The target is a sigma-70 family RNA polymerase sigma factor from Paludisphaera soli, possibly a single domain of it.

Target sequence: AAPSDESPIDPEMVRLAVDRMGGAHAAVLKGYYFDGLKMHEVGERLGISESRVSQLHAEAVERMRDNSLMKLALCG

Starting antibody Fv, numbered sequentially along each chain: VH: QVQLQQSGDDLVKPGASVKLSCKASGYTFTDYAIDWIKQRPGQGLEWIGRILPEFGDTYYNEIFKGKATLTVDISSSTAYIQLSSLSSEDSAVYFCARGGLLESALDYWGQGTSVTVSS VL: DIQMTQSPASLSASVGETVTITCRTSGDIKSFLAWYQQKQGKSPQLLVYNANNLADGVPSRFSGSGSVTQYTLKISSLQPEDFGNYYCQHGRKLPITFGGGTKVEIK

Modelled complex:
């Protein structure tokens, strides 16, 4: 099957992000990456639209990549 | 130590509105949903709706649309329900309860607020 | 919407007996089911979540089981403090709904 339209997200990065973010962003990451829910299923559970779930997902991914680059730079 | 402290009981006139509060403490307010539940005397539990505090997203039981409005104030960790156009059918105890954003089980409940709509 | 049918509506049992309460759903709720105890004049208290996980501080004489559309709460070795009302609740999707309740009276 074709991979997702984005670079694969490291599962360990997602675990750390869920622990650190909290709130709706963490819930979307947990639902999508750990509970195997599709975006619309996450939305049904949270009571929000699929497009809002997609927005929260994109925001969470951006936060993960920014934090990962910062930590790599500090570890040098 | 998680606590949901609800506002005091109200006696209100038919046709009026009332706003009830639910102050959360002991946890990160935006990490959990707040649900509201109605219980008329001697009757079962009736789910009113849910609010996700971080951005104020709401979902209502269809029968409470137009009756109930859910809001939050993140700075005070407080959730609110406003009930409009009150009638005798609105006389009940109203509970707030906390739930996980994905699990929907309600692990901590407020003590309840009794609303009595006088004739 | 998913309907919840809870039975029995009431029961009486002696201390030490084992009782069961059943909740049937109109569709598959994938084990997203919770059980609550409510004593007279008090708020409900979570007993079981996700069908078979005990909430913190709940005595082990309570257990939940079931899947798909039929779920059971069992109270083994019934104690005097266990009387009250019991409710099931699905959390499969919004809107959530509660069962009609079961009143447990101790003889």
């Amino acid at each position: 099957a074709a991979p997702s339209d984005e670079s694969p997200i490291d599962p360990e990065m997602v675990r750390l992000a869920v622990d650190r973010m909290g709130g709706a962003h963490a819930a979307v990451l947990k639902g999508y990456y750990f509970d195997g829910l599709k975006m619309h299923e996450v939305g049904e559970r949270l009571g929000i639209s699929e497009s809002r779930v997609s927005q929260l997902h994109a925001e969470a991914v951006e936060r993960m990549r920014d934090n990962s680059l910062m930590k790599l730079a500090l570890c040098g | 130590q998680v606590q949901l402290q609800q506002s005091g009981d109200d006696l209100v006139k038919p046709g009026a509105s009332v706003k009830l509060s639910c102050k959360a403490s002991g946890y990160t307010f935006t990490d959990y949903a707040i649900d509201w539940i109605k219980q008329r005397p001697g009757q079962g539990l009736e789910w009113i709706g849910r609010i996700l505090p971080e951005f104020g997203d709401t979902y209502y039981n269809e029968i409470f649309k137009g009756k109930a409005t859910l809001t939050v104030d993140i700075s005070s960790s407080t959730a609110y329900i406003q009930l409009s156009s009150l009638s005798s059918e609105d006389s009940a105890v109203y509970f707030c309860a906390r739930g996980g954003l994905l699990e929907s089980a309600l692990d901590y409940w407020g003590q309840g607020t009794s609303v009595t709509v006088s004739s | 919407d998913i309907q919840m049918t809870q039975s029995p509506a009431s029961l009486s049992a002696s201390v030490g007996e084992t009782v069961t309460i059943t909740c049937r759903t109109s569709g598959d709720i994938k084990s997203f089911l919770a059980w609550y105890q409510q004593k007279q004049g008090k708020s409900p208290q979570l007993l079981v979540y996700n069908a078979n996980n005990l909430a913190d501080g709940v005595p082990s004489r309570f257990s939940g089981s079931g899947s798909v559309t039929q779920y059971t709460l069992k109270i083994s070795s019934l104690q005097p403090e266990d009387f009250g009302n019991y409710y099931c609740q699905h959390g499969r999707k919004l809107p959530i709904t509660f069962g009609g309740g079961t009143k447990v009276e101790i003889k």

All structures and binding effects here were computed, and none was measured.

## Variant 1: CDR-L1 and CDR-L3

With VL F32W and I96A, the binder was predicted to bind less avidly than the starting design. VL Phe32 had packed against target Arg45, and the larger tryptophan also reached target Leu37. VL residue 96 made no steady contact as either side chain. VL Arg92 gained a salt bridge to target Glu44, while VH Tyr59 left target Gly47. These contacts did not clearly explain the decline.

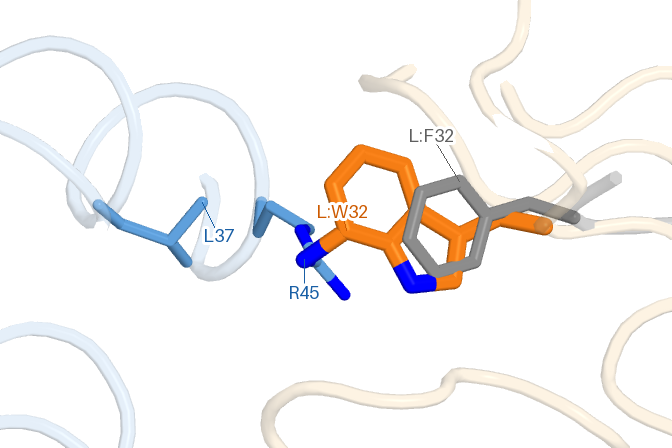
VL F32W beside target Leu37 and Arg45, with the old side chain gray, the new one orange and target residues blue. The close-ups each come from a single predicted structure, whose polar contacts are dashed; the discussion ignores those that don't recur across predictions.

## Variant 2: CDR-H3

VH L101S and E103D yielded a far looser predicted binder, with no reliable pose. VH Leu101 had lain against target Gly23 and Ala27, whereas VH Glu103 had no steady partner. A small polar serine probably covered that surface poorly, though the edits were not separated.

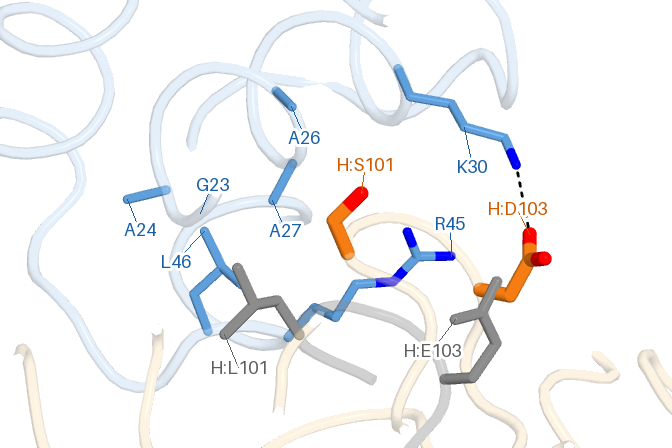
VH L101S and E103D near target Gly23, Ala27, Lys30 and Arg45.

## Variant 3: CDR-L3

The VL L94Y variant was dropped, with much weaker predicted binding and no dependable placement on the target. VL Leu94 had rested on target Gly47, in a loop. Glycine lets a neighbor come right up to the backbone, and a rigid aromatic ring may not have fitted so close.

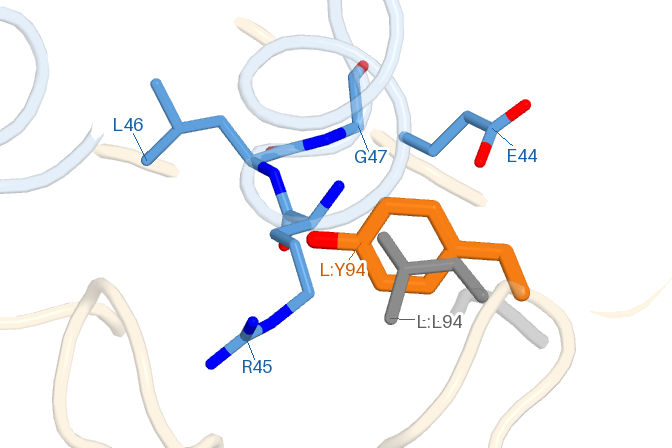
VL L94Y laid onto the earlier pose, beside target Glu44, Arg45, Leu46 and Gly47.

## Variant 4: CDR-H2 and CDR-L3

The predicted effect of VH F55Y with VL K93S and L94I was a reduction in binding, and the pose became uncertain. VH Phe55 had packed against target His25, Arg52 and Leu56, all helical. VL Lys93 had grazed target Glu44, and VL Leu94 had covered target Gly47. The added hydroxyl, lost charge or altered branching could each have contributed.

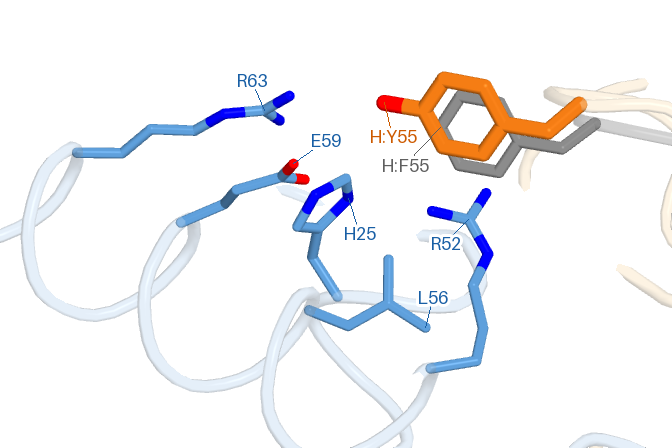
VH F55Y among target His25, Arg52 and Leu56.

## Variant 5: CDR-L3

With VL G91Q, the binder was expected to bind more avidly, and this became the running best. VL Gly91 had only brushed target Arg45, whereas the glutamine hydrogen-bonded to it through its backbone. VL Lys30 also gained a hydrogen bond to the backbone of target Gly36. VH Asp57, however, lost its salt bridge to target Arg52, and VH Tyr59 left target Gly47. The benefit may have come from a small resettling toward VL rather than from the amide itself.

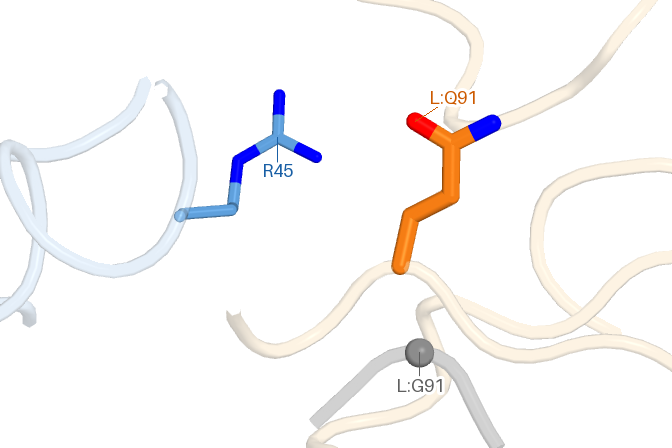
VL G91Q next to target Arg45.

## Variant 6: CDR-H2, CDR-H3 and CDR-L1

VH L52Y and S104D with VL K30R gave a looser modelled binder than the running best. Both VH positions went from glancing to firm contact: Tyr52 packed on target Leu46 and hydrogen-bonded to its backbone, and Asp104 formed salt bridges with target Lys30 and Arg45. VL Arg30 traded the lysine's contacts with target Gly36 and Leu37 for a hydrogen bond to the backbone of target Asp35. VH Leu101 gained target Ala27, but VH Leu102 lost target Val18. Perhaps the new polar bonds did not repay the lost packing and the cost of shedding water.

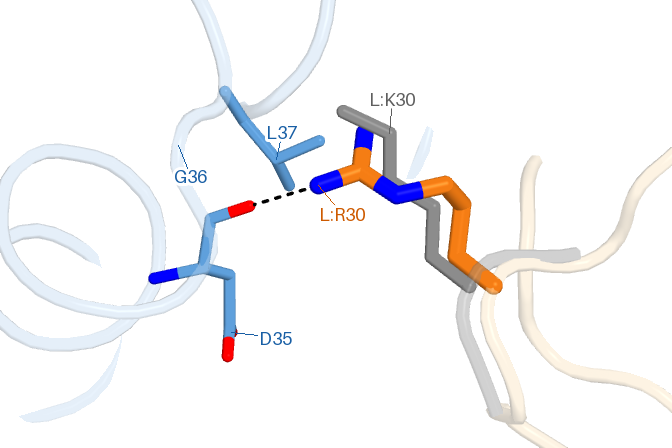
VL K30R beside target Asp35, Gly36 and Leu37.

## Variant 7: CDR-H2

The VH F55W variant brought no clear predicted gain or loss and was not kept. In the running best, VH Phe55 packed on target Arg52. Tryptophan extended this to target Ala24 and Leu56, while VH Leu101 lost target Gly23. The site apparently had room for a larger ring without rewarding it.

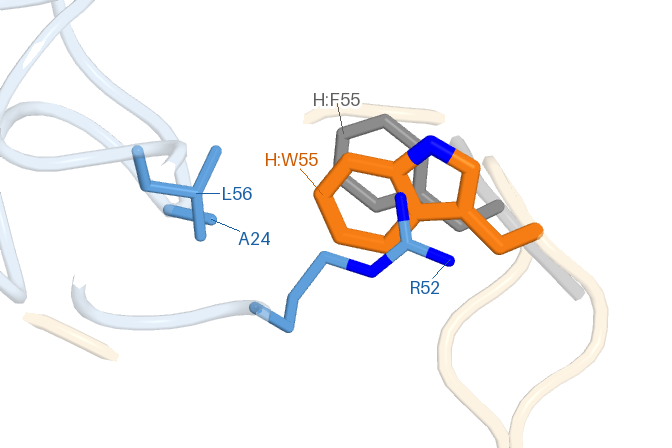
VH F55W against target Ala24, Arg52 and Leu56.

## Variant 8: CDR-L3

The effect of VL L94F on predicted binding was a large reduction, and no convincing pose emerged. VL Leu94 had packed on target Gly47 and made a main-chain hydrogen bond with target Glu44. Phenylalanine fared as tyrosine had, suggesting that the ring, rather than the hydroxyl, was the problem.

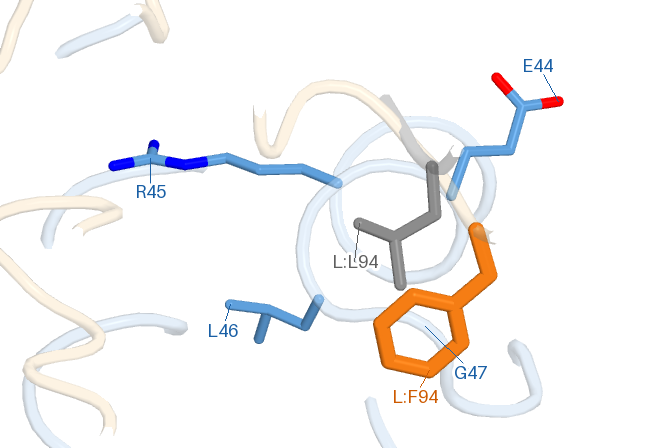
VL L94F near target Glu44, Arg45, Leu46 and Gly47.

## Variant 9: CDR-H3, CDR-L1 and CDR-L3

With VH G100N, VL F32W and VL I96A, the binder was predicted to hold the target more avidly, and all three edits joined VL G91Q in the running best. VL Trp32 kept the phenylalanine's packing on target Asp35, Leu37 and Arg45. Neither VH residue 100 nor VL residue 96 made steady contact before or after. VH Asp57 regained its salt bridge to target Arg52 and VH Tyr59 returned to target Gly47, though VL Lys30 lost its bond to target Gly36.

The same VL pair had lowered predicted binding in variant 1, so context mattered. VH Asn100 or VL Gln91 may have changed how the loops settled.

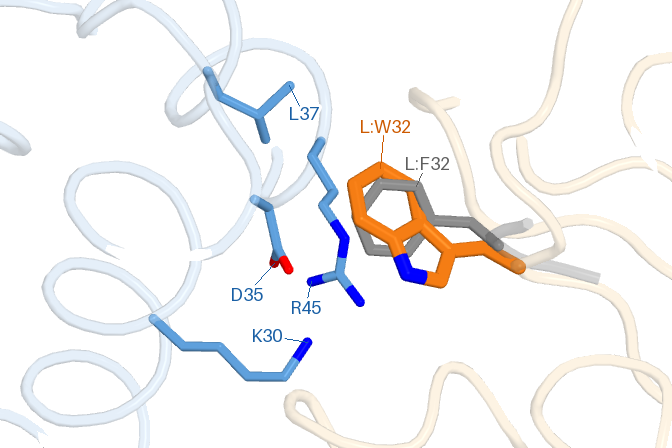
VL F32W beside target Lys30, Asp35, Leu37 and Arg45.

## Variant 10: CDR-H1 and CDR-H3

VH D31S, L101G and S104L produced a far looser computed binder that could not be placed reliably. VH Asp31 had packed on target Gly22 and shared a backbone hydrogen bond with target Gly23. VH Leu101 had covered target Gly23, Ala24 and Leu46, and VH Ser104 had hydrogen-bonded to target Arg45. As in variant 2, shrinking VH Leu101 was a plausible cause, but leucine at VH 104 also removed a polar partner for the arginine.

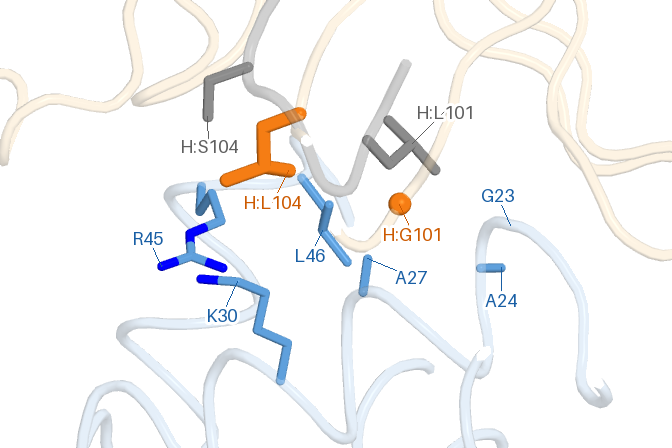
VH L101G and S104L near target Gly23, Ala24, Arg45 and Leu46.

## Variant 11: CDR-H3 and CDR-L3

The VH L102M, VL R92S variant was predicted to bind about as well as the running best, which stayed unchanged. Flexible, nonpolar methionine preserved the leucine's packing on target Val18, Ala26, Ala27 and Lys30, and its backbone gained a hydrogen bond to that lysine. VL Ser92 gave up the arginine's salt bridge to target Glu41 and merely skimmed target Arg45. Either both edits were mild or their effects cancelled.

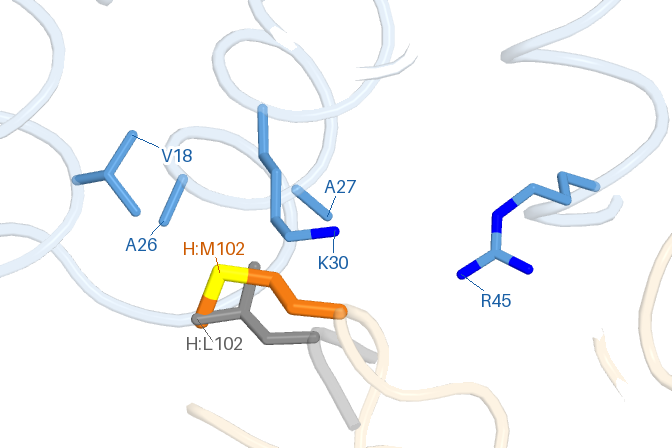
VH L102M against target Val18, Ala26, Ala27 and Lys30.

## Variant 12: CDR-L1 and CDR-L3

The computed effect of VL W32R and R92Y was a sharp reduction in binding. VL Arg32 lost the tryptophan's packing on target Asp35 and Leu37 and set a positive charge against target Arg45. VL Tyr92 also packed on that arginine, replacing the salt bridge to target Glu41.

The pose shifted. CDR-H1 gained contacts with target Gly22, Ala24 and Arg63, while VH Asp57, Tyr59 and Leu101 left target Ile48, Gly47 and Leu46, respectively. Charge repulsion was a likely contributor.

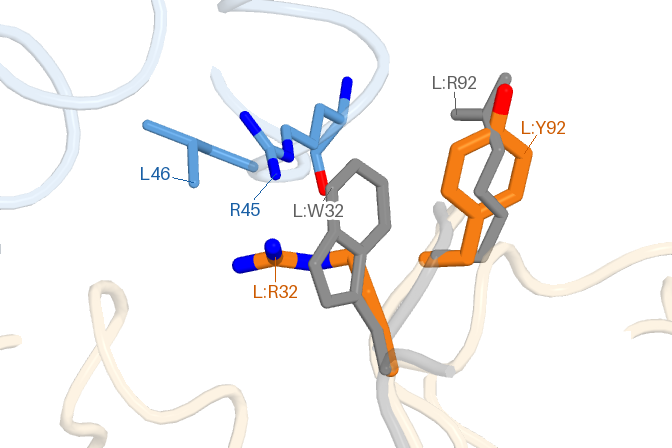
VL W32R and R92Y near target Arg45 and Leu46, with the old binder laid onto the new pose.

## Variant 13: CDR-H2

With VH L52M and D57L, the binder was expected to bind far less avidly, and its pose was unresolved. VH Leu52 had only grazed target Leu46 and Ile48, but VH Asp57 had packed on that isoleucine and paired with target Arg52. Removing a carboxylate beside the arginine seemed the likelier cause, although neither edit was tried alone.

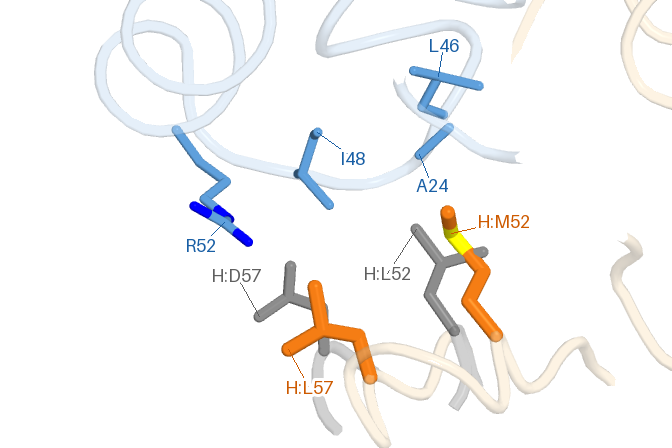
VH L52M and D57L near target Leu46, Ile48 and Arg52.

## Variant 14: CDR-H2 and CDR-H3

VH T58G and L102F yielded a much looser predicted binder. Glycine lost the threonine's light touch on target Gly47, while phenylalanine met the same target residues as leucine: Val18, Ala26, Ala27 and Lys30. VH Asp57 left target Ile48, and VH Leu101 moved from target Ala24 to Ala27. These modest changes hardly explained so large a decline, though a stiff ring or a floppier CDR-H2 might have contributed.

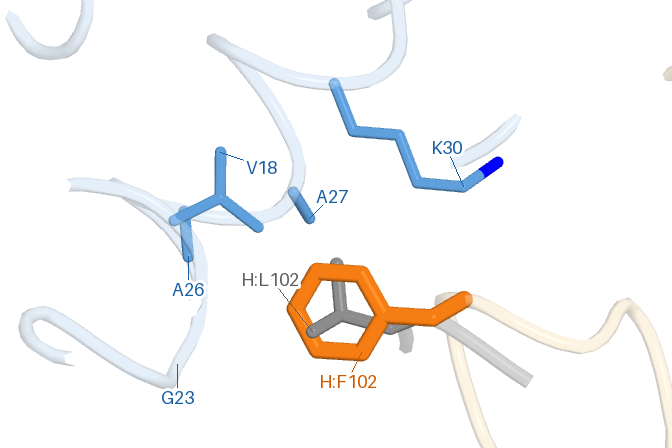
VH L102F against target Val18, Ala26, Ala27 and Lys30.

## Variant 15: CDR-L3

The VL L94S variant was dropped for weaker predicted binding. Serine kept neither the leucine's packing on target Gly47 nor its backbone bond with target Glu44, and the pose moved. VH Arg50 and Tyr59 found new contacts with target Leu46, Ile48 and Ser49. Meanwhile VH Asp57 left target Ile48, VH Ser104 lost its bond to target Arg45, and VL Trp32 left target Asp35. Serine was apparently too small and polar to anchor a position where aromatics seemed too bulky.

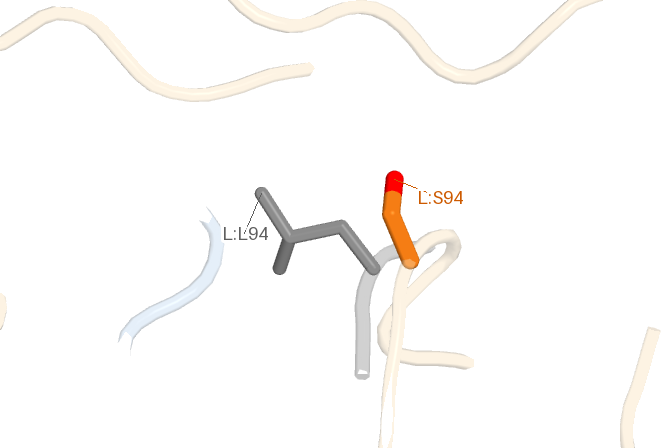
VL L94S, with the old binder laid onto the new pose and no target residue close enough to draw.

## Variant 16: CDR-H1 and CDR-L3

The predicted effect of VH D31N and VL Q91G was an improvement, and both edits were kept. Neutral VH Asn31 packed on target Gly23, replacing the aspartate's contact with target Gly22 and backbone bond with Gly23. VL residue 91 only brushed target Arg45 before and after, so the glutamine's earlier bond had already gone. VH Phe55 gained target Ala24, and the VH Leu102 backbone gained hydrogen bonds to target Lys30 and Arg45. Closer seating of CDR-H3 may explain the gain, which could not be assigned to either edit.

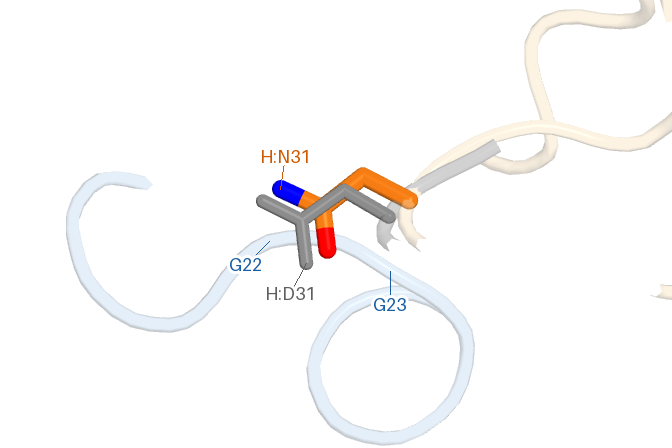
VH D31N beside target Gly22 and Gly23.

## The resulting design

Variant 16 was the best overall, with a confidently modelled interface and far better predicted binding than the start. It carried VH D31N and G100N and VL F32W and I96A, with VL residue 91 back to glycine.

Final sequence: VH: QVQLQQSGDDLVKPGASVKLSCKASGYTFTNYAIDWIKQRPGQGLEWIGRILPEFGDTYYNEIFKGKATLTVDISSSTAYIQLSSLSSEDSAVYFCARGNLLESALDYWGQGTSVTVSS VL: DIQMTQSPASLSASVGETVTITCRTSGDIKSWLAWYQQKQGKSPQLLVYNANNLADGVPSRFSGSGSVTQYTLKISSLQPEDFGNYYCQHGRKLPATFGGGTKVEIK

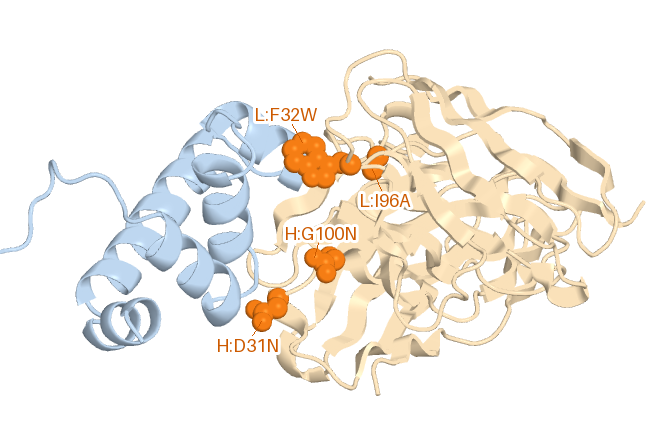
The final complex, with the target pale blue, the binder pale orange and side chains differing from the start as orange spheres.

## What the target wants

The predictions favor aliphatic side chains at the center of the interface. VL Leu94, on target Gly47, was the clearest case, since tyrosine, phenylalanine and serine each did worse alone. VH Leu101 covers target Gly23, Ala24 and Leu46, while leucine or perhaps methionine at VH 102 suits the helical patch of target Val18, Ala26, Ala27 and Lys30.

Around these, the models favor aromatics against the target's arginines: phenylalanine or tryptophan at VH 55 for Arg52, and at VL 32 for Arg45 and neighboring Leu37. They also favor keeping VH Asp57 opposite target Arg52, VH Tyr59 on target Gly47 and a small polar VH Ser104 beside target Arg45. The salt bridge from VL Arg92 to target Glu41 may be dispensable.

The predictions argue against replacing VL Leu94 and, less directly because those edits came in groups, against shrinking VH Leu101, putting a ring at VH 102, making VH 57 nonpolar or placing positive charge at VL 32. Extra contacts alone did not ensure better predicted binding, so edits are best judged in the combination in which they will be used.